Designing a Minibinder Against Naegleria Profilin

The starting design is a helical, 90-residue minibinder whose third helix lies across a sheet in its target, profilin from Naegleria.

Target sequence: MSSVQLDESVLKALKEFCKNEKEILGAAIFDSNGALIVSEYKQSIPPEQLKAFTNIFFSEDDAFSSGLLLFDTLYDVHRFYPNEKPSLVYGRRNGDKSDSEGIGVLRVMDSDALCGQTLFLVTTFKLPCLTTRAITHLRDYARKYLMKSSK

Starting binder: GFSEEERELVNQAADEMEAVLIEAFGRDPSPDAEEVFDAAMASVAGRDLSEYQYLVLFDEVLDRYFGPDSERYDEFLELYLEELERLRRR

The two are predicted to dock like this:
Amino acid sequence: MSSVQLDESVLKALKEFCKNEKEILGAAIFDSNGALIVSEYKQSIPPEQLKAFTNIFFSEDDAFSSGLLLFDTLYDVHRFYPNEKPSLVYGRRNGDKSDSEGIGVLRVMDSDALCGQTLFLVTTFKLPCLTTRAITHLRDYARKYLMKSSK
Amino acid sequence: GFSEEERELVNQAADEMEAVLIEAFGRDPSPDAEEVFDAAMASVAGRDLSEYQYLVLFDEVLDRYFGPDSERYDEFLELYLEELERLRRR
């Protein structure tokens, strides 16, 4: 079992990602076993929910049918991009709540990761922050702090 | 959740709205946001979309056509959010 250690600057940058947009509800990074590396959520994340996210990228049909579960909230999957770098799945909560939260899950493959191990990121966000803004910023974070340079 | 049929409906609507944006910006690199938004909404008016389906649609159209750093993103986002509120009130 591997323990992933990230530089303090990487951890600080995730905190800034969450602070720079008040509609970002939190974010977390975890490994392929679902072991939490860092969380910017106030609630403890159930480990089985993190593990489930590591499996979402193996089957498009399963992703759409199962959805994404975080903090007992189920999000419909709307887009599934397993071949992007990082890989991306995103969705949105269906319900009566005015905020209608969104969720994004990224996968940085071991071949792309600075640490040499597959990493996963999750973020949740609320209106007026929409998927494009939240996910683009999380993707930029991953590319800058977690991934090998394209050079 | 969100069925395959619902995804196809929203994807078709997004194609229609994106086509309006492409045409409008092709004619005028700086078109009036409300005019373009109204035309885009008109293109999907005949579809019977729920409030949630509109939210997913707007999210998709913003993703397809605008980047989050675009000055026009915020203009269109505001228009979309106003429309969602109007739909909630009926």
């Amino acid at each position: 079992m591997s323990s992933v250690q990230l530089d303090e600057s990487v951890l600080k940058a995730l905190k800034e990602f969450c602070k720079n947009e008040k509609e970002i509800l939190g974010a977390a990074i975890f490994d392929s076993n679902g072991a939490l590396i860092v969380s910017e959520y106030k609630q403890s994340i159930p480990p089985e929910q993190l593990k489930a996210f590591t499996n979402i990228f193996f089957s498009e049909d399963d992703a759409f049918s199962s959805g994404l579960l975080l903090f007992d909230t189920l999000y419909d999957v709307h887009r599934f991009y397993p071949n992007e770098k990082p890989s991306l799945v995103y969705g949105r909560r269906n319900g009566d709540k005015s905020d209608s939260e969104g969720i994004g899950v990224l996968r940085v493959m071991d071949s792309d990761a600075l640490c040499g191990q597959t990493l996963f990121l999750v973020t949740t966000f609320k209106l007026p922050c929409l998927t494009t803004r939240a996910i683009t910023h999380l993707r930029d974070y991953a590319r800058k702090y977690l991934m090998k340079s394209s050079k | 959740g969100f069925s395959e049929e619902e995804r196809e409906l929203v994807n078709q609507a997004a194609d229609e709205m994106e086509a309006v944006l492409i045409e409008a910006f092709g004619r005028d690199p700086s078109p009036d946001a409300e005019e373009v938004f109204d035309a885009a909404m008109a293109s999907v008016a005949g579809r019977d979309l729920s409030e949630y389906q509109y939210l997913v649609l707007f999210d998709e159209v913003l993703d397809r056509y605008f980047g989050p750093d675009s000055e026009r993103y915020d203009e269109f986002l505001e228009l979309y959010l106003e429309e969602l509120e109007r739909l909630r009130r009926r």

That helix meets profilin's H78, R79, Y90, R92, T131 and T132, while the fourth helix reaches profilin's P128, L130 and R133. Every structure and binding effect described here is computed, not measured. Each mutant carries replacements in the incumbent, the best binder so far, and is compared with it.

1. Problem: The binder's L55 rests against target R92, and its E60 forms a salt bridge with target R79 and a hydrogen bond with Y90. What does L55I/E60L do? Solution: Predicted binding is about the same, so the incumbent stays. I55 touches target R92 and D96, and L60 lies against R79 and Y90. Nonpolar contact may offset the lost polar bonds, as may new contacts from the binder's E51.

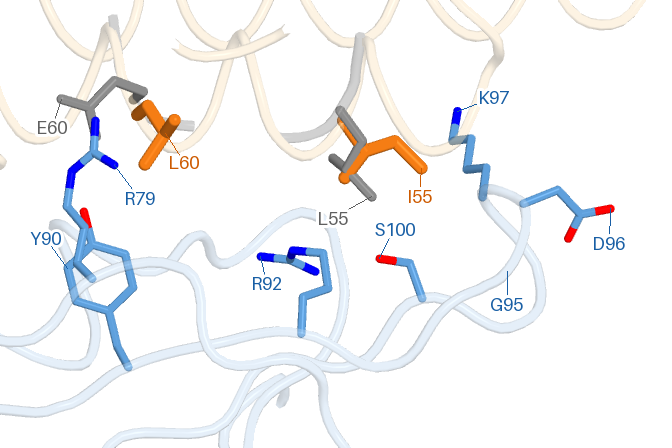
L55I/E60L near target R79, Y90, R92 and D96, with old side chains gray, new ones orange and target residues blue. In every panel, a dashed line is a polar contact in that particular model; the text follows the consensus of the predictions, so the two can differ.

2. Problem: The binder's D59 makes a salt bridge with target R92, touches L130 and hydrogen-bonds to T131's side chain and backbone. How does D59V fare? Solution: It is predicted to bind far more weakly and is dropped. No reliable pose emerges, probably because valine supplies neither the charge nor the hydrogen bond acceptors.

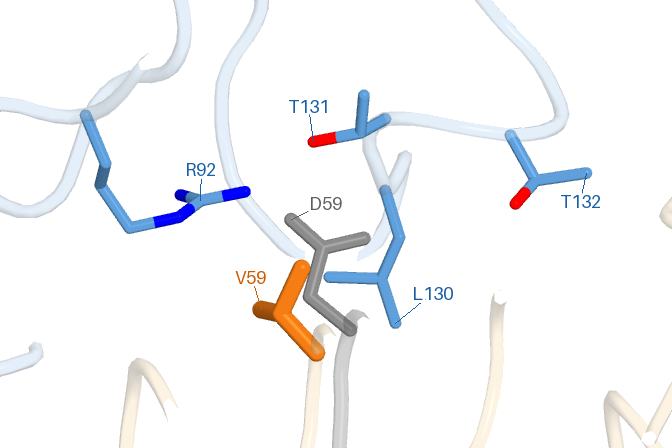
D59V beside target R92, L130, T131 and T132.

3. Problem: The binder's F2 sits against target D76 and H78. Does F2Y change anything? Solution: No real change in binding is expected, and the incumbent stands. Y2 touches the same residues, so its ring apparently does the same job. Elsewhere, the binder's E60 loses its hydrogen bond to target Y90 and its close fit against R79.

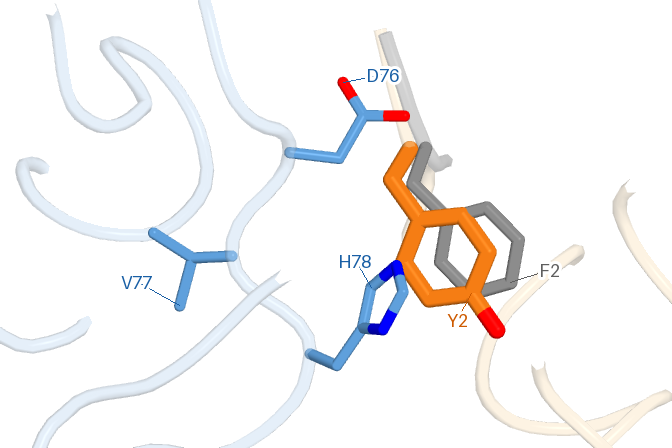
F2Y beside target D76, V77 and H78.

4. Problem: The binder's R7 touches target F64, and its Y73 lies against target T132 and R133. What follows from R7M/Y73R? Solution: The pair is expected to hurt badly and is discarded. The mutant has no dependable pose. An arginine beside target R133 could be repelled, but neither replacement is tested alone.

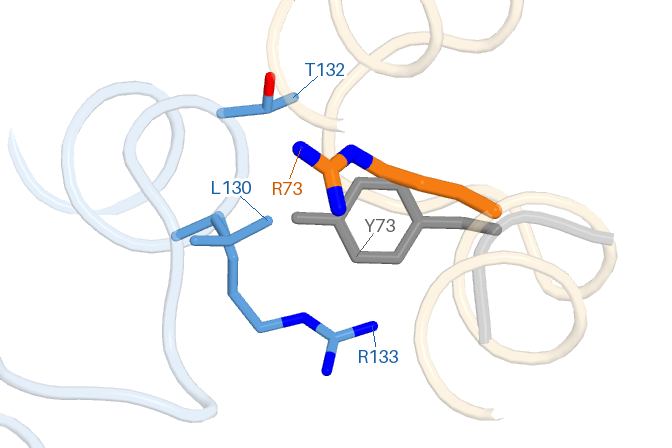
Y73R near target L130, T132 and R133, with the mutant laid onto the earlier design's pose.

5. Problem: The binder's Y52 lies among target H78, R92, R93 and N94, hydrogen-bonding to D76, H78 and the R92 backbone. What about Y52D? Solution: Binding is predicted to be severely impaired, so tyrosine stays. No convincing pose is found. Aspartate is probably too short to span this site, and it would bring negative charge toward target D76.

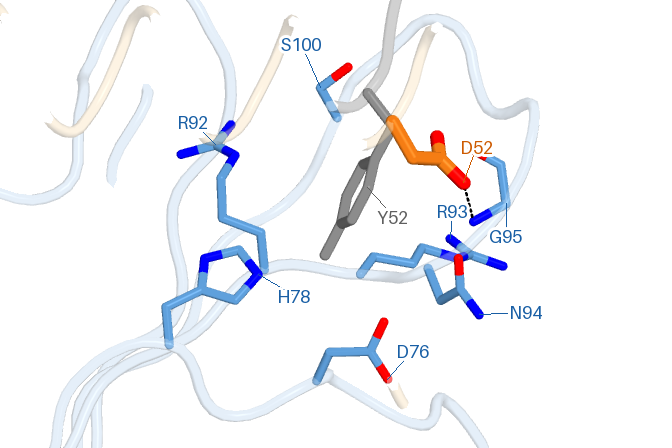
Y52D among target D76, H78, R92, R93 and N94.

6. Problem: Besides Y52 and its hydrogen bonds, the binder has F66 grazing target T132 and D74 in a salt bridge with target R133. How does Y52F/F66W/D74E compare? Solution: Predicted binding is much weaker, and the mutant is rejected. Its placement is uncertain. Losing the tyrosine hydroxyl is a plausible cause, though the bulkier W66 or longer E74 could also be responsible.

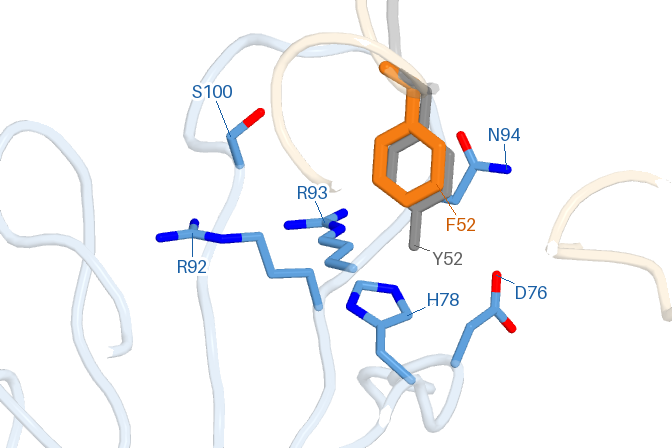
Y52F among target D76, H78, R92, R93 and N94.

7. Problem: What happens when F2W enlarges the binder's ring against target D76 and H78? Solution: Binding is predicted to hold level, and F2 is retained. W2 meets the same target residues, suggesting that this site accepts various aromatic rings without rewarding size.

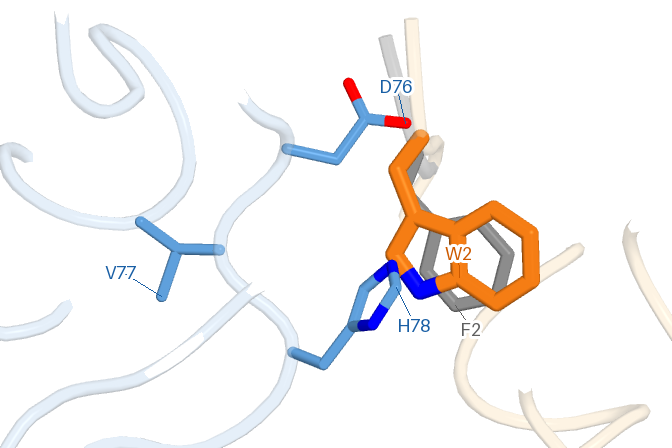
F2W beside target D76, V77 and H78.

8. Problem: The binder's R88, late in the fourth helix, touches target S98. What is the effect of R88K? Solution: It is expected neither to help nor to hurt, leaving the incumbent in place. K88 only brushes target D96, so the original contact seems to matter little.

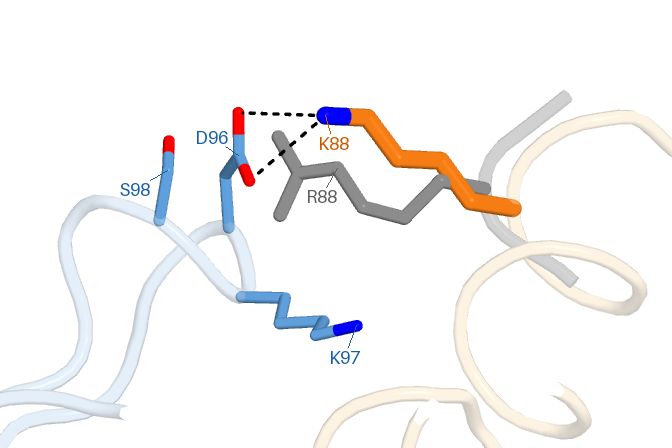
R88K near target D96, K97 and S98.

9. Problem: The binder's L49, in a loop, has no steady target contact, while its D63 hydrogen-bonds to target T132 through side chain and backbone. What does L49M/D63F do? Solution: This mutant is predicted to bind more tightly and becomes the incumbent. F63 keeps the backbone bond and nestles against target Y81, L88, Y90, T131 and T132. The binder's L62 gains a backbone bond to T132, while its P68 loses one to R133. Covering this largely hydrophobic patch is the likely benefit, since M49 makes no steady contact, but the replacements are not separated.

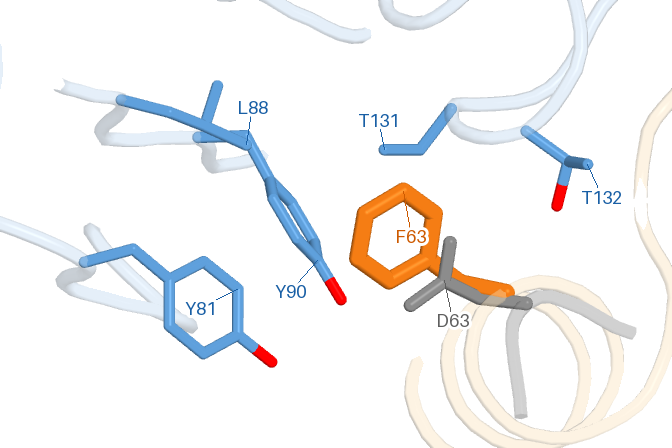
D63F among target Y81, L88, Y90, T131 and T132.

10. Problem: The binder's D59 still pairs with target R92 and hydrogen-bonds to T131. How does D59I fare? Solution: It is expected to hurt greatly and is not kept. As with valine, no trustworthy pose appears, suggesting that nonpolar bulk cannot stand in for the carboxylate.

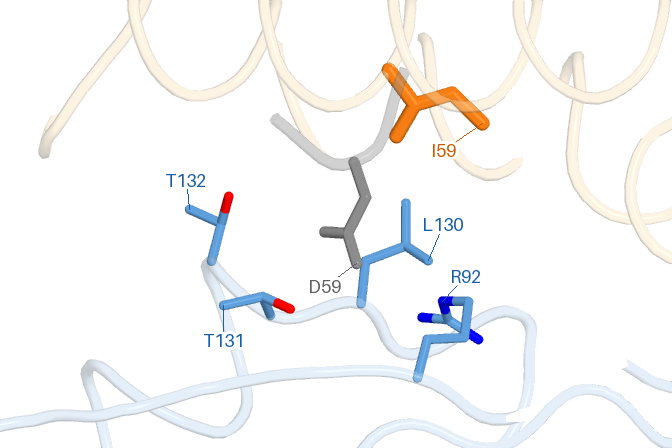
D59I near target R92, L130, T131 and T132, with the mutant laid onto the earlier design's pose.

11. Problem: The binder's P68, in the loop after the third helix, touches target T136. What comes of P68L? Solution: It is predicted to impair binding, so proline remains. L68 reaches both target T136 and H137, and the contacts therefore do not explain the loss. Leucine may suit the loop's shape less well.

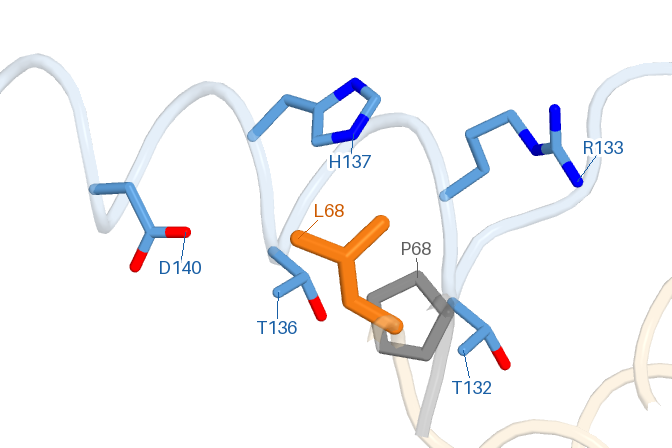
P68L near target T132, R133, T136, H137 and D140.

12. Problem: On the fourth helix, the binder's L77 meets target L130 and its L81 meets target P128. What about L77M/L81V? Solution: The mutant is predicted to bind more weakly and is set aside. V81 still touches P128, but M77 merely skims P128 and L130. A looser fit over this hydrophobic loop may be the cause, though either replacement could contribute.

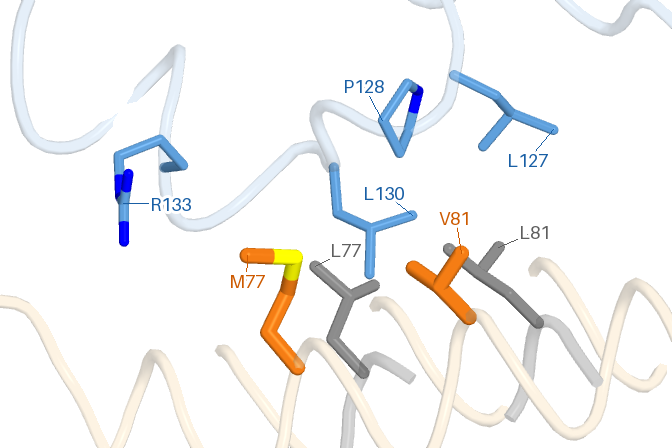
L77M/L81V beside target L127, P128, L130 and R133.

13. Problem: The binder's L55 touches target R92, its E60 bonds with target R79 and Y90, and its L62 backbone bonds with target T132. How does L55W/E60A/L62Y compare? Solution: A large loss of binding is predicted, and the incumbent stays. No pose is credible. The larger rings may crowd the interface, or alanine may leave a gap that leucine filled in mutant 1.

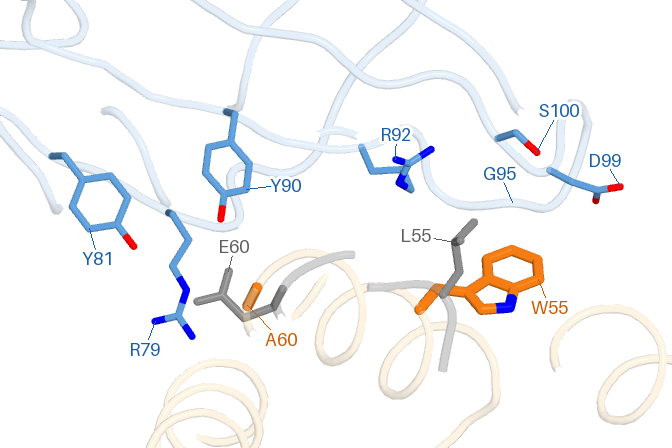
L55W/E60A near target R79, Y81, Y90 and R92.

14. Problem: The binder's Y80, in the fourth helix, has no steady contact with profilin. What does Y80F do? Solution: It is predicted to improve binding and is carried forward. F80 has no steady target contact either, so the interface offers no explanation. Removing the hydroxyl might improve the binder's own packing.

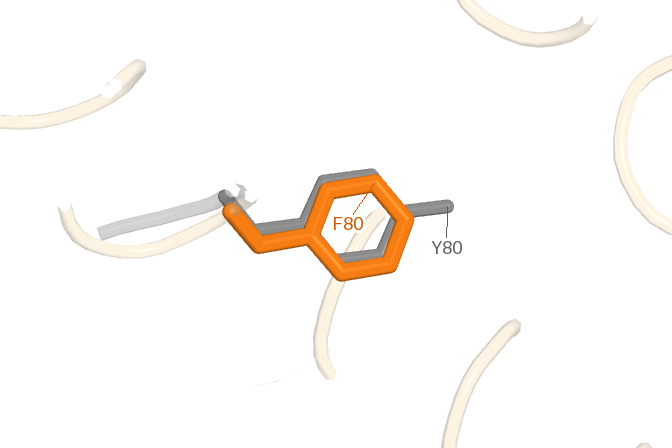
Y80F, with no target residue close enough to be drawn.

15. Problem: In this incumbent, the binder's P68 touches target T132, T136 and H137, and its backbone hydrogen-bonds to R133. What is the effect of P68G? Solution: It is expected to hurt sharply and is not adopted. G68 loses that bond and only grazes T132 and T136. The binder's F63 loses its hold on target T131 and T132, and its Y52 fits less closely against target H78. In this setting, a more flexible loop may unsettle the interface.

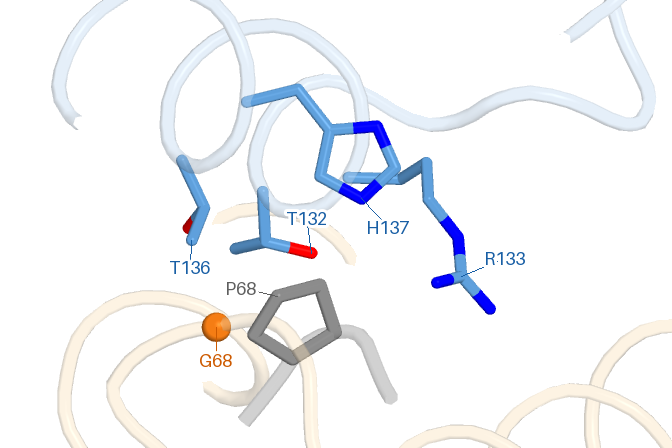
P68G near target T132, R133, T136 and H137.

16. Problem: The binder's P68 has those same contacts, and its L84 has no steady ones. What about P68G/L84Y? Solution: Predicted binding matches the incumbent's, so nothing is carried forward. G68 keeps the backbone bond to target R133, and Y84 touches target L127, although the binder's D69 nears the like-charged target D140. Compared with glycine alone, L84Y appears to compensate, perhaps through its added contact.

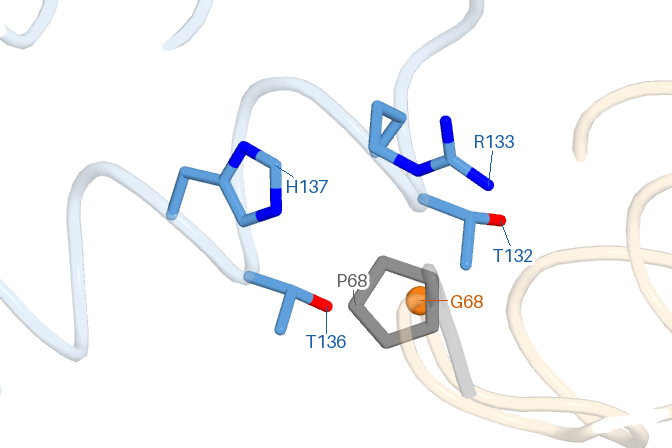
P68G beside target T132, R133, T136 and H137.

17. Problem: The binder's A40, in the second helix, has no steady target contact, its L62 backbone bonds to target T132, and its P68 sits by target T132, R133, T136 and H137. How does A40L/L62F/P68G fare? Solution: It is predicted to bind more tightly and becomes the incumbent. F62 lies against target L130, G68 makes backbone bonds to T132 and R133, and L40 has no steady contact. The binder's F63 reaches target I135, and its Y73 bonds to the L130 backbone. In exchange, positions 62 and 63 lose their backbone bonds to T132, D59 leaves L130, and D69 nears target D140. The loop may be settling into a new fit that depends on L40, F62 or both, since glycine alone is predicted to hurt.

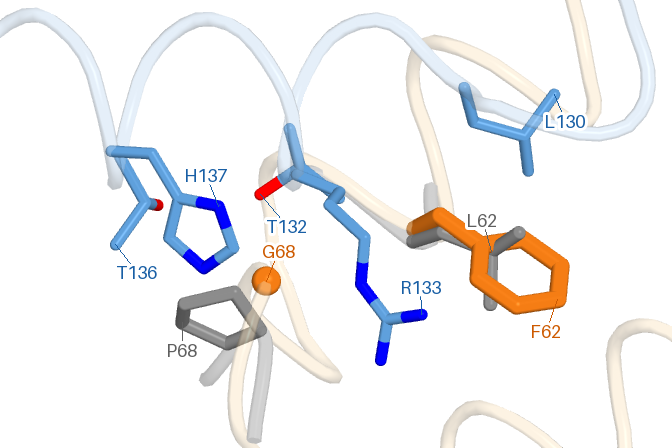
P68G/L62F near target L130, T132, R133, T136 and H137.

The best design overall carries A40L/L49M/L62F/D63F/P68G/Y80F. It is predicted to bind far more tightly than the start, with a confidently modelled interface.

Final binder: GFSEEERELVNQAADEMEAVLIEAFGRDPSPDAEEVFDALMASVAGRDMSEYQYLVLFDEVFFRYFGGDSERYDEFLELFLEELERLRRR

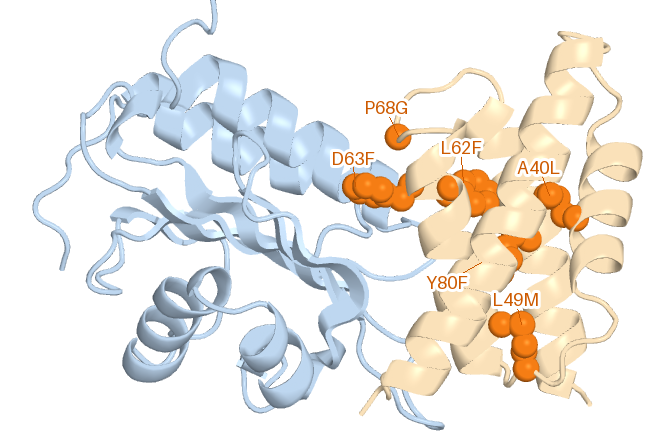
The final complex, with the target pale blue, the binder pale orange and side chains that differ from the start as orange spheres.

The predictions favor keeping the binder's polar anchors: aspartate at 59 for target R92 and T131, and tyrosine at 52 for target D76, H78 and R92. Around them, the favored designs place phenylalanine at 63 over target Y81, L88 and Y90, phenylalanine at 62 and leucine at 77 against L130, and leucine at 81 against P128, though these were changed only in combination. They retain the binder's Y73 and D74 beside target R133, and prefer phenylalanine at 80, away from the interface. Binder positions 2 and 88 tolerate similar side chains, and 60 accepts leucine alongside L55I. The predictions argue against valine or isoleucine at 59, aspartate at 52, leucine at 68, and glycine at 68 without supporting replacements.